# Mutating a minibinder against a Bacteroidota ABC transporter ATPase

Target sequence: MYVNFNDLNKNSKVWVFQSSPEIPESLLDNISNDSKDFLNQLNSHGNSLKGSFKLIYNHFLVIAVENIENEISGCSIDTITRFIKNLELIYNLSFFDRLIVKYKEHNNIKSTSLHEFKSDCKTKKISDKVTVFNNLVKNIDELENIWETNIQNTWLKRFLDDE

Starting binder: MEEEELTEEEREEILREILKEFGFRAREKEIKEILRAFNRYMKRRGLSLSKDEVDDTYYAIILSAKFNYGNEGFRKIKIILE

This is the structural model for those sequences.
Amino acid sequence: MYVNFNDLNKNSKVWVFQSSPEIPESLLDNISNDSKDFLNQLNSHGNSLKGSFKLIYNHFLVIAVENIENEISGCSIDTITRFIKNLELIYNLSFFDRLIVKYKEHNNIKSTSLHEFKSDCKTKKISDKVTVFNNLVKNIDELENIWETNIQNTWLKRFLDDE
Amino acid sequence: MEEEELTEEEREEILREILKEFGFRAREKEIKEILRAFNRYMKRRGLSLSKDEVDDTYYAIILSAKFNYGNEGFRKIKIILE
């Protein structure tokens, strides 16, 4: 059941999907409507699940679902993945390219390959204080507080030190 | 020129270390299946099988699997690599 994002409690589970390329402005309404339709049909053991979504910076689709205790959530995760795969096919976007790094530079979102990101960190084209996106956040509380963060707080810091 | 490519045994050792780091337990057959999937994935993307490329790629994929899917992420690694 689709609800306003602010109506979800802060321990609600989140999944952040980054788009490659940037989501065209012309697709935002379509993706929003598809996300609402998906969330309205979402259930667990025959019970409706409360959920919401956000499109952030035209680069990220966030799915949030109410945390239900004593449930095997593997079924919900697979269902969300199938929905996102359908969006990829319909709109010719990629949400599962795991070797793309996004970072913030002068209020612009940049995308680069992991290999190029590593090289740019080594040559200092990318600052050791660069803002990156911790897409591994687990719930709304983390999304609000540690998602957009300094590279030093993420696994990407491994590319900063040569020794 | 490029660094020497790792042998299959060297790549398997890296895979086992990373899987262990994220708490994934794997049987011999599962390790071989995942290793083959990684090899196809990296070749499709033009990545060399050098130590640095293998280590960074394996780490990025397995980290993503663990954090997106939790303990079920181990079963998703092959699907992610398709």

All structures and changes in binding described here were computed, not measured.

## Variant 1

Thr57→Ile + Tyr59→Lys + Phe67→Tyr: predicted binding deteriorated versus the starting binder, which remained the parent sequence. In the binder's third helix, Ile57 still packed on target Leu99 and Tyr67 on target Leu136. Lys59, however, gave up tyrosine's packing on target Trp155 and Arg158 and put a positive charge near that arginine, a plausible cause of the decline.

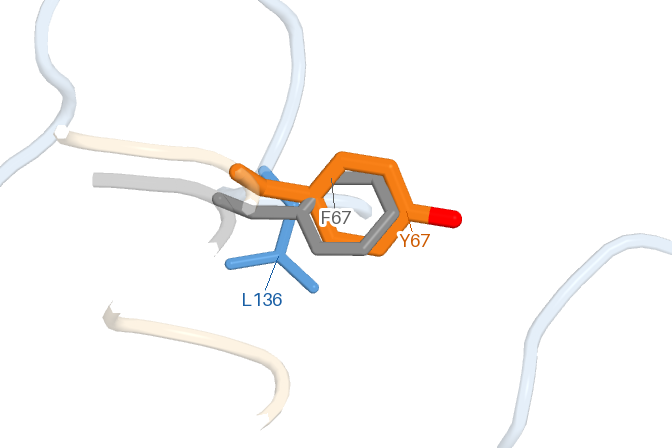
Phe67→Tyr beside target Leu136, with the old side chain in gray, the new one in orange and target residues in blue. Dashes in these pictures mark polar contacts in a single prediction; the text follows the consensus of the predictions, so the two can differ.

## Variant 2

Were the binder to take on Asp52→Tyr, the predicted result would be a loss of binding. Aspartate, in the third helix, only grazed target Lys118, whereas tyrosine packed against it. The added contact did not explain the loss, and the mutation was dropped.

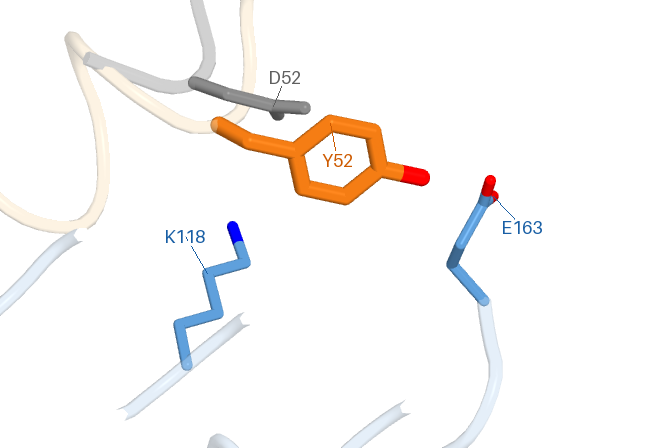
Asp52→Tyr with target Lys118 and Glu163.

## Variant 3

In the modelled complex, Asp52→Gly + Tyr59→Leu + Asn68→Arg bound far less favorably than the parent sequence. No reliable binding arrangement emerged. Binder Asn68 had lightly brushed target Trp15, Ile77, Arg98, Asn135 and Leu136, so a long, positive arginine may have been hard to accommodate, though the other mutations could also have been responsible.

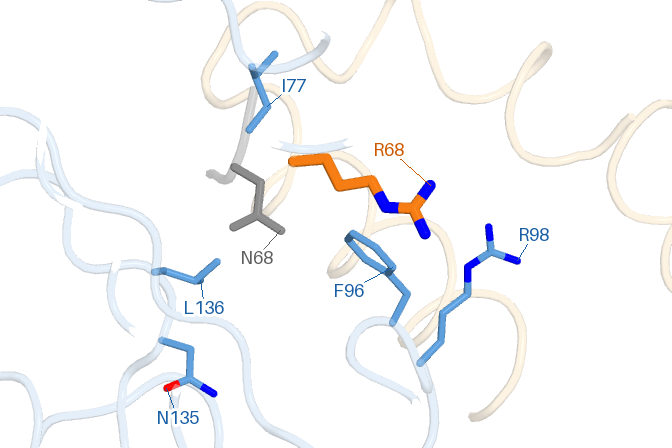
Asn68→Arg with target Ile77, Phe96, Arg98, Asn135 and Leu136.

## Variant 4

Tyr59→Met + Phe67→Gln: predicted binding held roughly steady, and the parent sequence was retained. Met59 preserved the packing on target Trp155 and Arg158, while Gln67 lay against target Leu136 and also reached Asn135. Neither position appeared to require an aromatic ring.

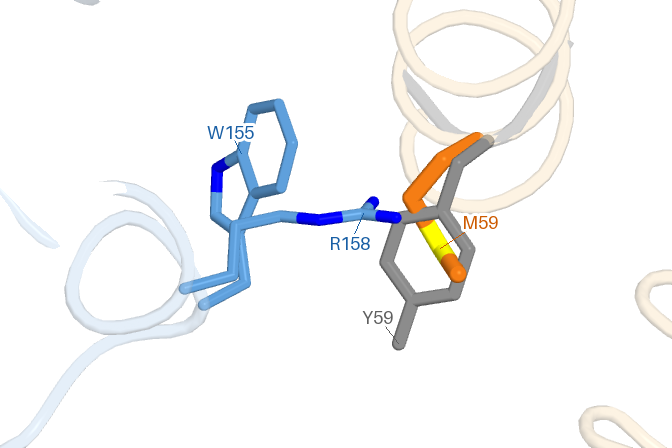
Tyr59→Met with target Trp155 and Arg158.

## Variant 5

With Asp52→Pro + Ile80→Leu, the binder was expected to lose affinity, and the pair was discarded. Pro52, like aspartate, scarcely met target Lys118. Leu80, in the fourth helix, kept its contact with target Arg98 and added Phe96, but binder Ser64 lost its hydrogen bond to Arg98. Proline can strain a helix, although the contacts left the cause unsettled.

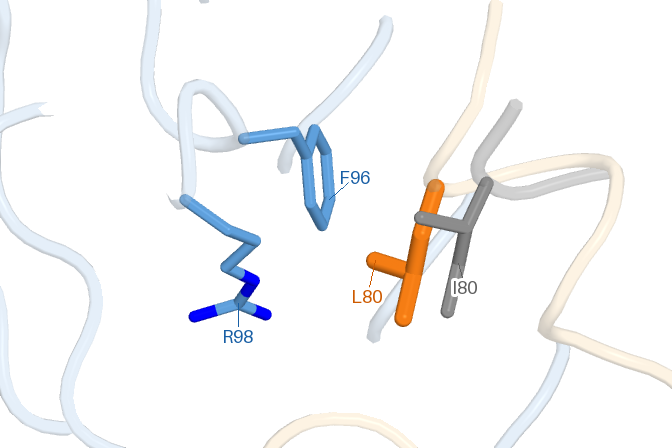
Ile80→Leu with target Phe96 and Arg98.

## Variant 6

The Leu63→Val + Phe67→Leu variant was modelled as binding less favorably than the parent sequence. Leu63, in the third helix, had spanned target Leu136 and Trp155; the shorter valine reached only Trp155. Since Leu67 still touched target Leu136, thinner packing at position 63 was the likelier explanation.

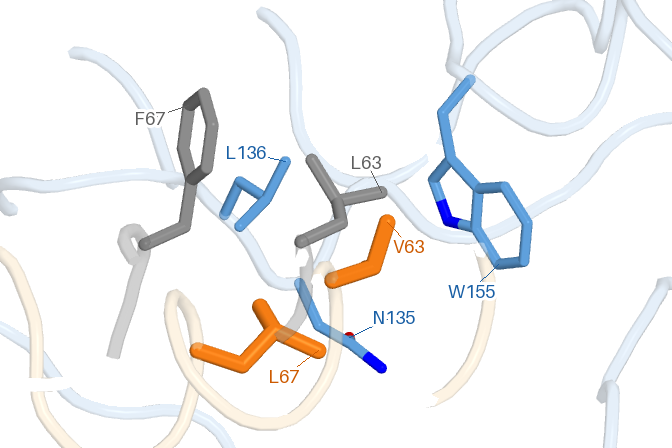
Leu63→Val + Phe67→Leu with target Asn135, Leu136 and Trp155.

## Variant 7

Leu47→Met + Leu63→Trp + Tyr69→His: predicted binding deteriorated sharply, and the binder could not be placed with confidence. Leu47, in a binder loop, had only skimmed target Leu99, while Tyr69 had rested on target Ile77. Tryptophan may have been too bulky for leucine's place against target Leu136 and Trp155, but it was not tested alone.

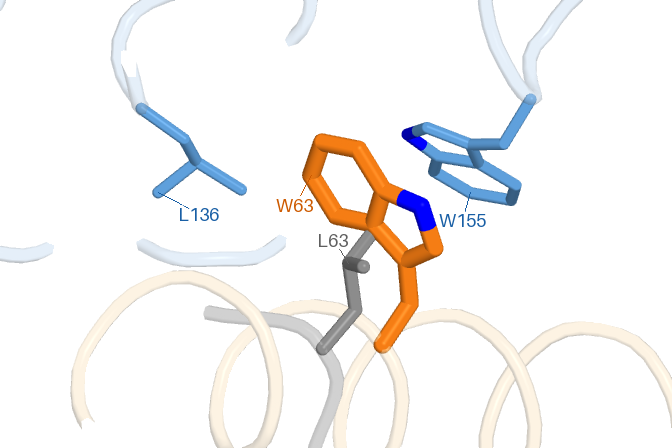
Leu63→Trp with target Leu136 and Trp155.

## Variant 8

Had the binder adopted Leu47→Ser + Asp56→Glu + Asn68→Asp, the predicted result would have been a large loss of binding. The model gave no dependable complex. Asp56, in the third helix, had formed salt bridges with target Lys118 and Arg158 and packed on Phe159. Glutamate kept the charge but lengthened the side chain, so charge alone could not preserve this combination.

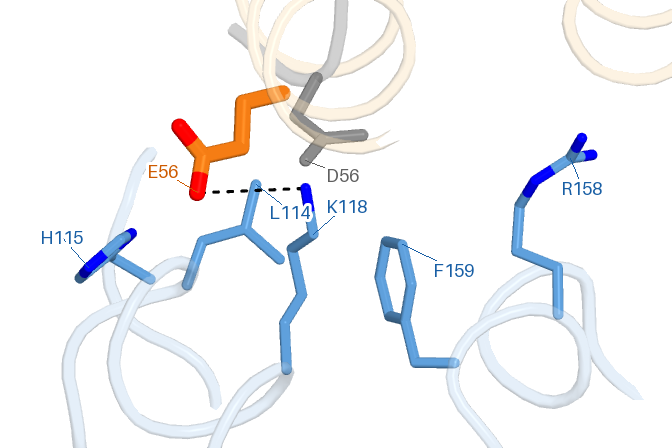
Asp56→Glu with target Leu114, His115, Lys118, Arg158 and Phe159.

## Variant 9

In the calculations, Asp55→Ala + Asp56→Asn + Phe67→Pro bound far less favorably than the parent sequence, with no trustworthy placement. Binder Asp55 had also paired with target Arg158, so the variant removed neighboring negative charges from a positive patch. Proline may additionally have distorted the third helix.

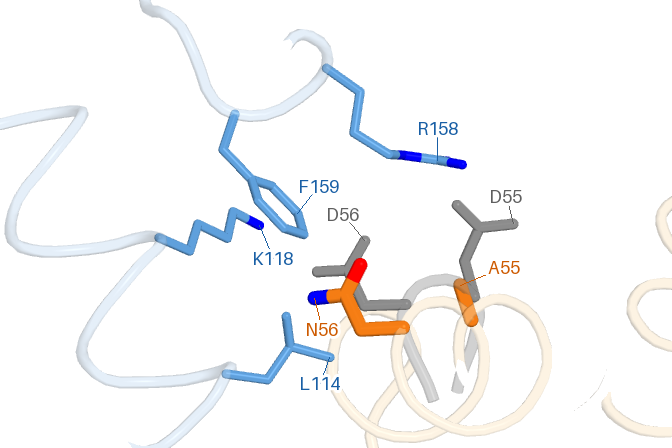
Asp55→Ala + Asp56→Asn with target Leu114, Lys118, Arg158 and Phe159.

## Variant 10

Asp56→Val + Asn68→Met + Glu72→Thr: predicted binding fell steeply, leaving the binder's position uncertain. Glu72, in the fourth helix, had made no persistent target contact. Valine could not reproduce aspartate's salt bridges with target Lys118 and Arg158, a likely cost, although Met68 may have contributed.

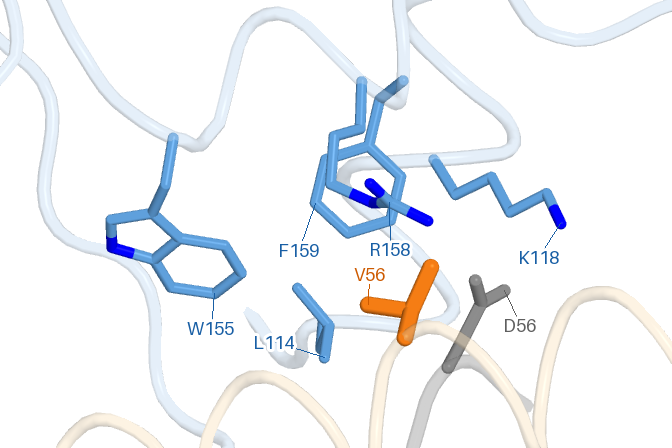
Asp56→Val with target Leu114, Lys118, Trp155, Arg158 and Phe159.

## Variant 11

With Ile79→Val + Ile80→Met, the expected result was an improvement in binding, and this variant became the parent sequence. In the fourth helix, position 79 had no lasting target contact before or after, and Met80 packed on target Arg98 as isoleucine had. Binder Ser64 even lost its hydrogen bond to Arg98, so the contacts did not account for the gain.

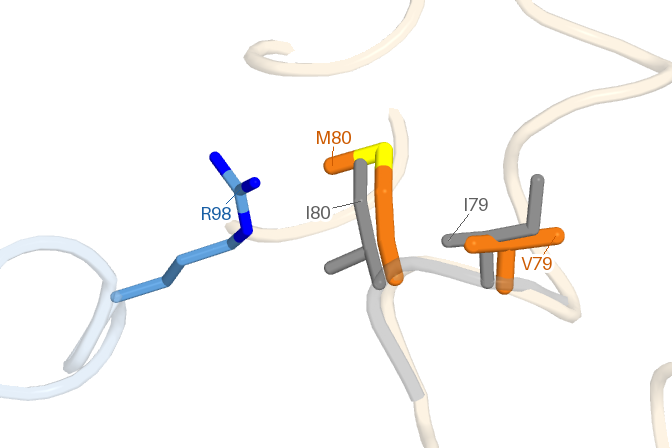
Ile79→Val + Ile80→Met with target Arg98.

## Variant 12

The Asp56→Ala + Phe67→Gln + Tyr69→Arg variant was computed to bind far less favorably than the new parent sequence, and yielded no convincing complex. Gln67 had been tolerated in variant 4. Suspicion therefore fell on losing Asp56's salt bridges to target Lys118 and Arg158, or Tyr69's packing on target Ile77.

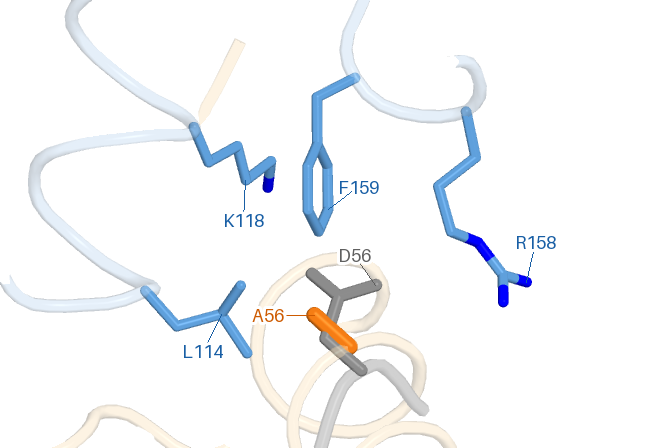
Asp56→Ala with target Leu114, Lys118, Arg158 and Phe159.

## Variant 13

Asp55→Tyr + Leu63→His: predicted binding deteriorated greatly. Tyr55 packed on target Arg158 but sacrificed the salt bridge. His63 still touched target Leu136 and Trp155, though its polar ring probably suited these hydrophobic partners less well. Binder Glu53 also lost contact with target His115.

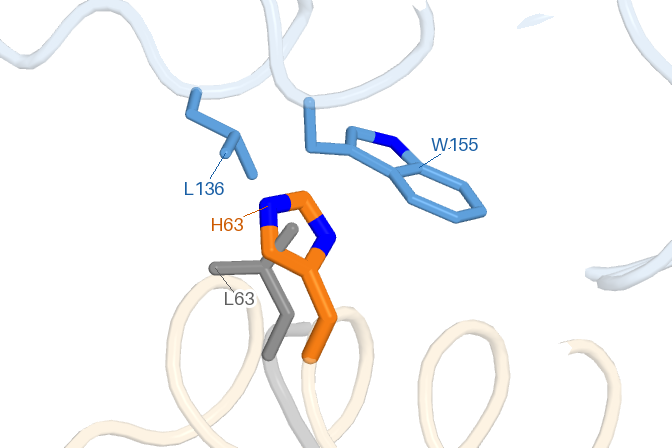
Leu63→His with target Leu136 and Trp155.

## Variant 14

Were the binder to carry Leu47→Gln + Asp52→Ala + Phe67→Tyr, a large loss of binding would be expected. No credible arrangement was found. In this parent sequence Asp52 formed a salt bridge with target Lys118, which alanine could not make, but without new contacts to inspect, the cause remained unclear.

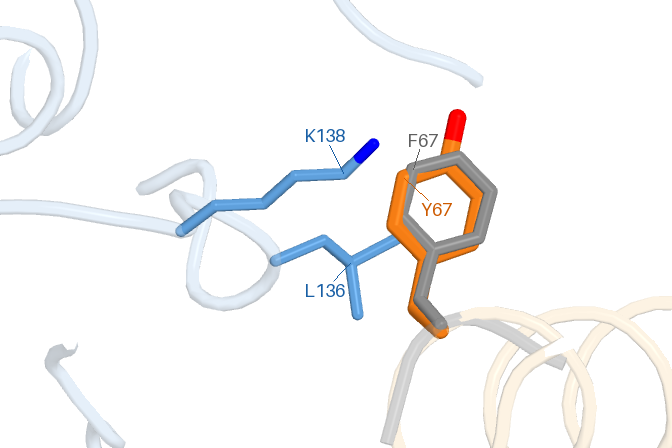
Phe67→Tyr with target Leu136 and Lys138.

## Variant 15

In the modelled complex, Ala60→Leu bound far less favorably than the parent sequence. Alanine, in the third helix, had sat against target Trp155; leucine touched both Trp155 and Leu99. Such a large loss from one mutation, despite added contact, suggested that the space was too tight for a bigger side chain.

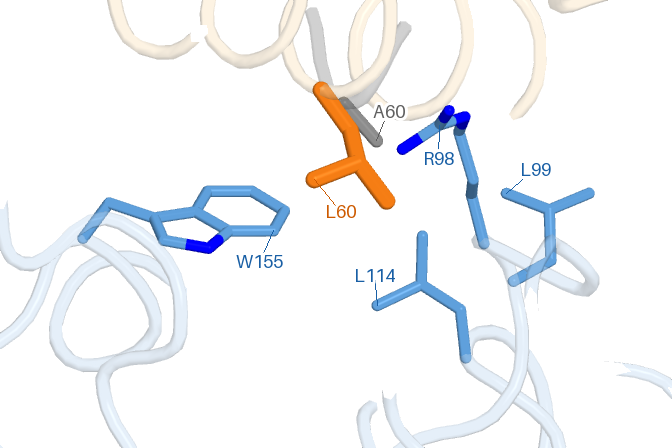
Ala60→Leu with target Arg98, Leu99, Leu114 and Trp155.

## Variant 16

Ile61→Tyr: predicted binding stayed about level, and the parent sequence was kept. Isoleucine, in the third helix, had packed on target Arg98. Tyrosine packed on both Arg98 and Leu99 and hydrogen-bonded to the target backbone at Phe96 and Arg98. Binder Ala60 and Ser64 also gained contacts with Arg98. These additions may have been offset by the loss of binder Asp56's salt bridge to target Arg158 and binder Glu53's contact with target His115.

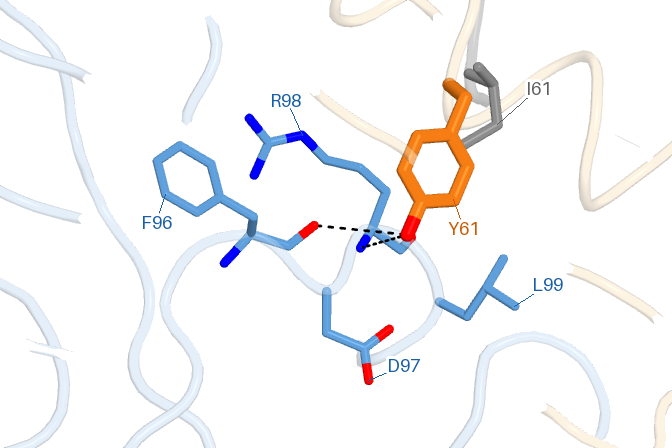
Ile61→Tyr with target Phe96, Asp97, Arg98 and Leu99.

## Variant 17

Given Asp52→Ser + Ile61→Tyr + Phe67→Glu, the binder was expected to gain affinity, and all three mutations were carried forward. Ser52 surrendered the salt bridge to target Lys118, while Tyr61 repeated its backbone hydrogen bonds. Glu67 retained packing on target Leu136 and added a salt bridge and a backbone hydrogen bond with target Lys138. Binder Asn68 and Tyr69 engaged target Trp15, although binder Met80 left target Arg98. Because Tyr61 alone had been neutral, the new charge pair was a plausible, though unisolated, source of the gain.

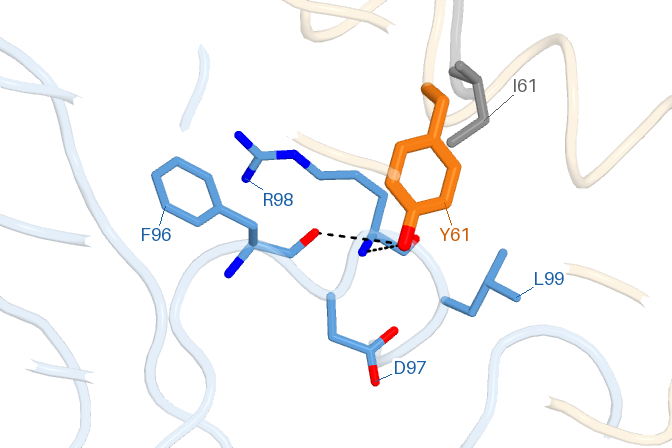
Ile61→Tyr with target Phe96, Asp97, Arg98 and Leu99.

## Variant 18

In the computed complex, Lys76→Ile bound more favorably than the parent sequence and was adopted. Lysine, in the fourth helix, had packed on target Ile77 and formed a salt bridge with Asp78. Isoleucine exchanged that bridge for packing on target Ile77 and Thr81. Binder Glu72 and Arg75 now met target Gly74, and binder Met80 returned to target Arg98, suggesting that a hydrophobic side chain seated the helix better.

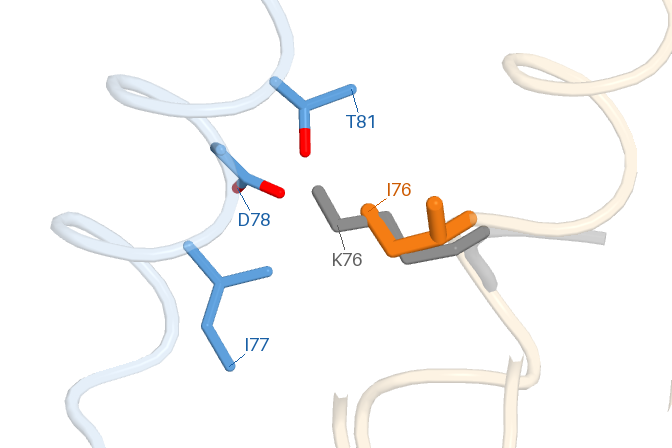
Lys76→Ile with target Ile77, Asp78 and Thr81.

## The resulting design

Variant 18 was the best overall, combining Asp52→Ser + Ile61→Tyr + Phe67→Glu + Lys76→Ile + Ile79→Val + Ile80→Met. It was predicted to bind far better than the starting binder, with a confidently modelled interface.

Final binder: MEEEELTEEEREEILREILKEFGFRAREKEIKEILRAFNRYMKRRGLSLSKSEVDDTYYAYILSAKENYGNEGFRIIKVMLE

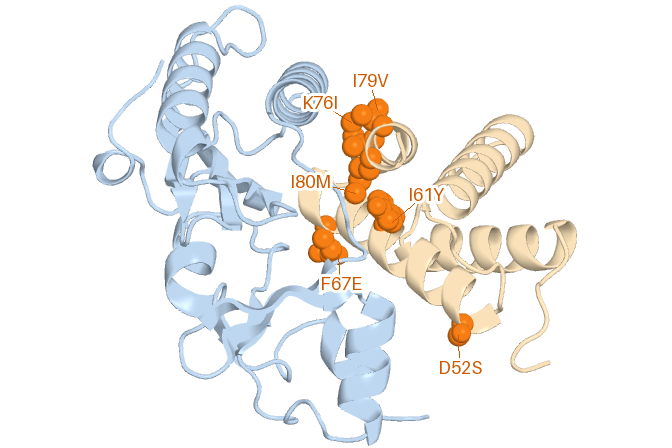
The whole final complex, with the target in pale blue, the binder in pale orange and the changed side chains as orange spheres.

## What the predictions favored

The binder's third helix carried much of the interface. Against the hydrophobic patch of target Leu136 and Trp155, the predictions favored a small alanine at binder position 60, leucine at 63, and tyrosine or methionine at 59. They favored acidic side chains opposite the target's positive charges: binder Asp55 at Arg158, Asp56 at Lys118 and Glu67 at Lys138. Binder Tyr61 and Ser64 supplied hydrogen bonds around target Arg98, though Tyr61 brought no gain alone.

Further along, the predictions favored keeping binder Asn68 and Tyr69 by target Trp15, with hydrophobic Ile76 against target Ile77 and Thr81. Binder Val79 and Met80, favored as a pair, ended up against target Lys85 and against Phe96 and Arg98, respectively.

The clearest things to avoid were added bulk at binder position 60 and, tentatively, a positive charge at 59. Every variant replacing binder Asp55, Asp56 or Leu63 also had weaker predicted binding, although always alongside other mutations. More contact did not reliably mean better predicted binding: size and chemistry had to suit the site.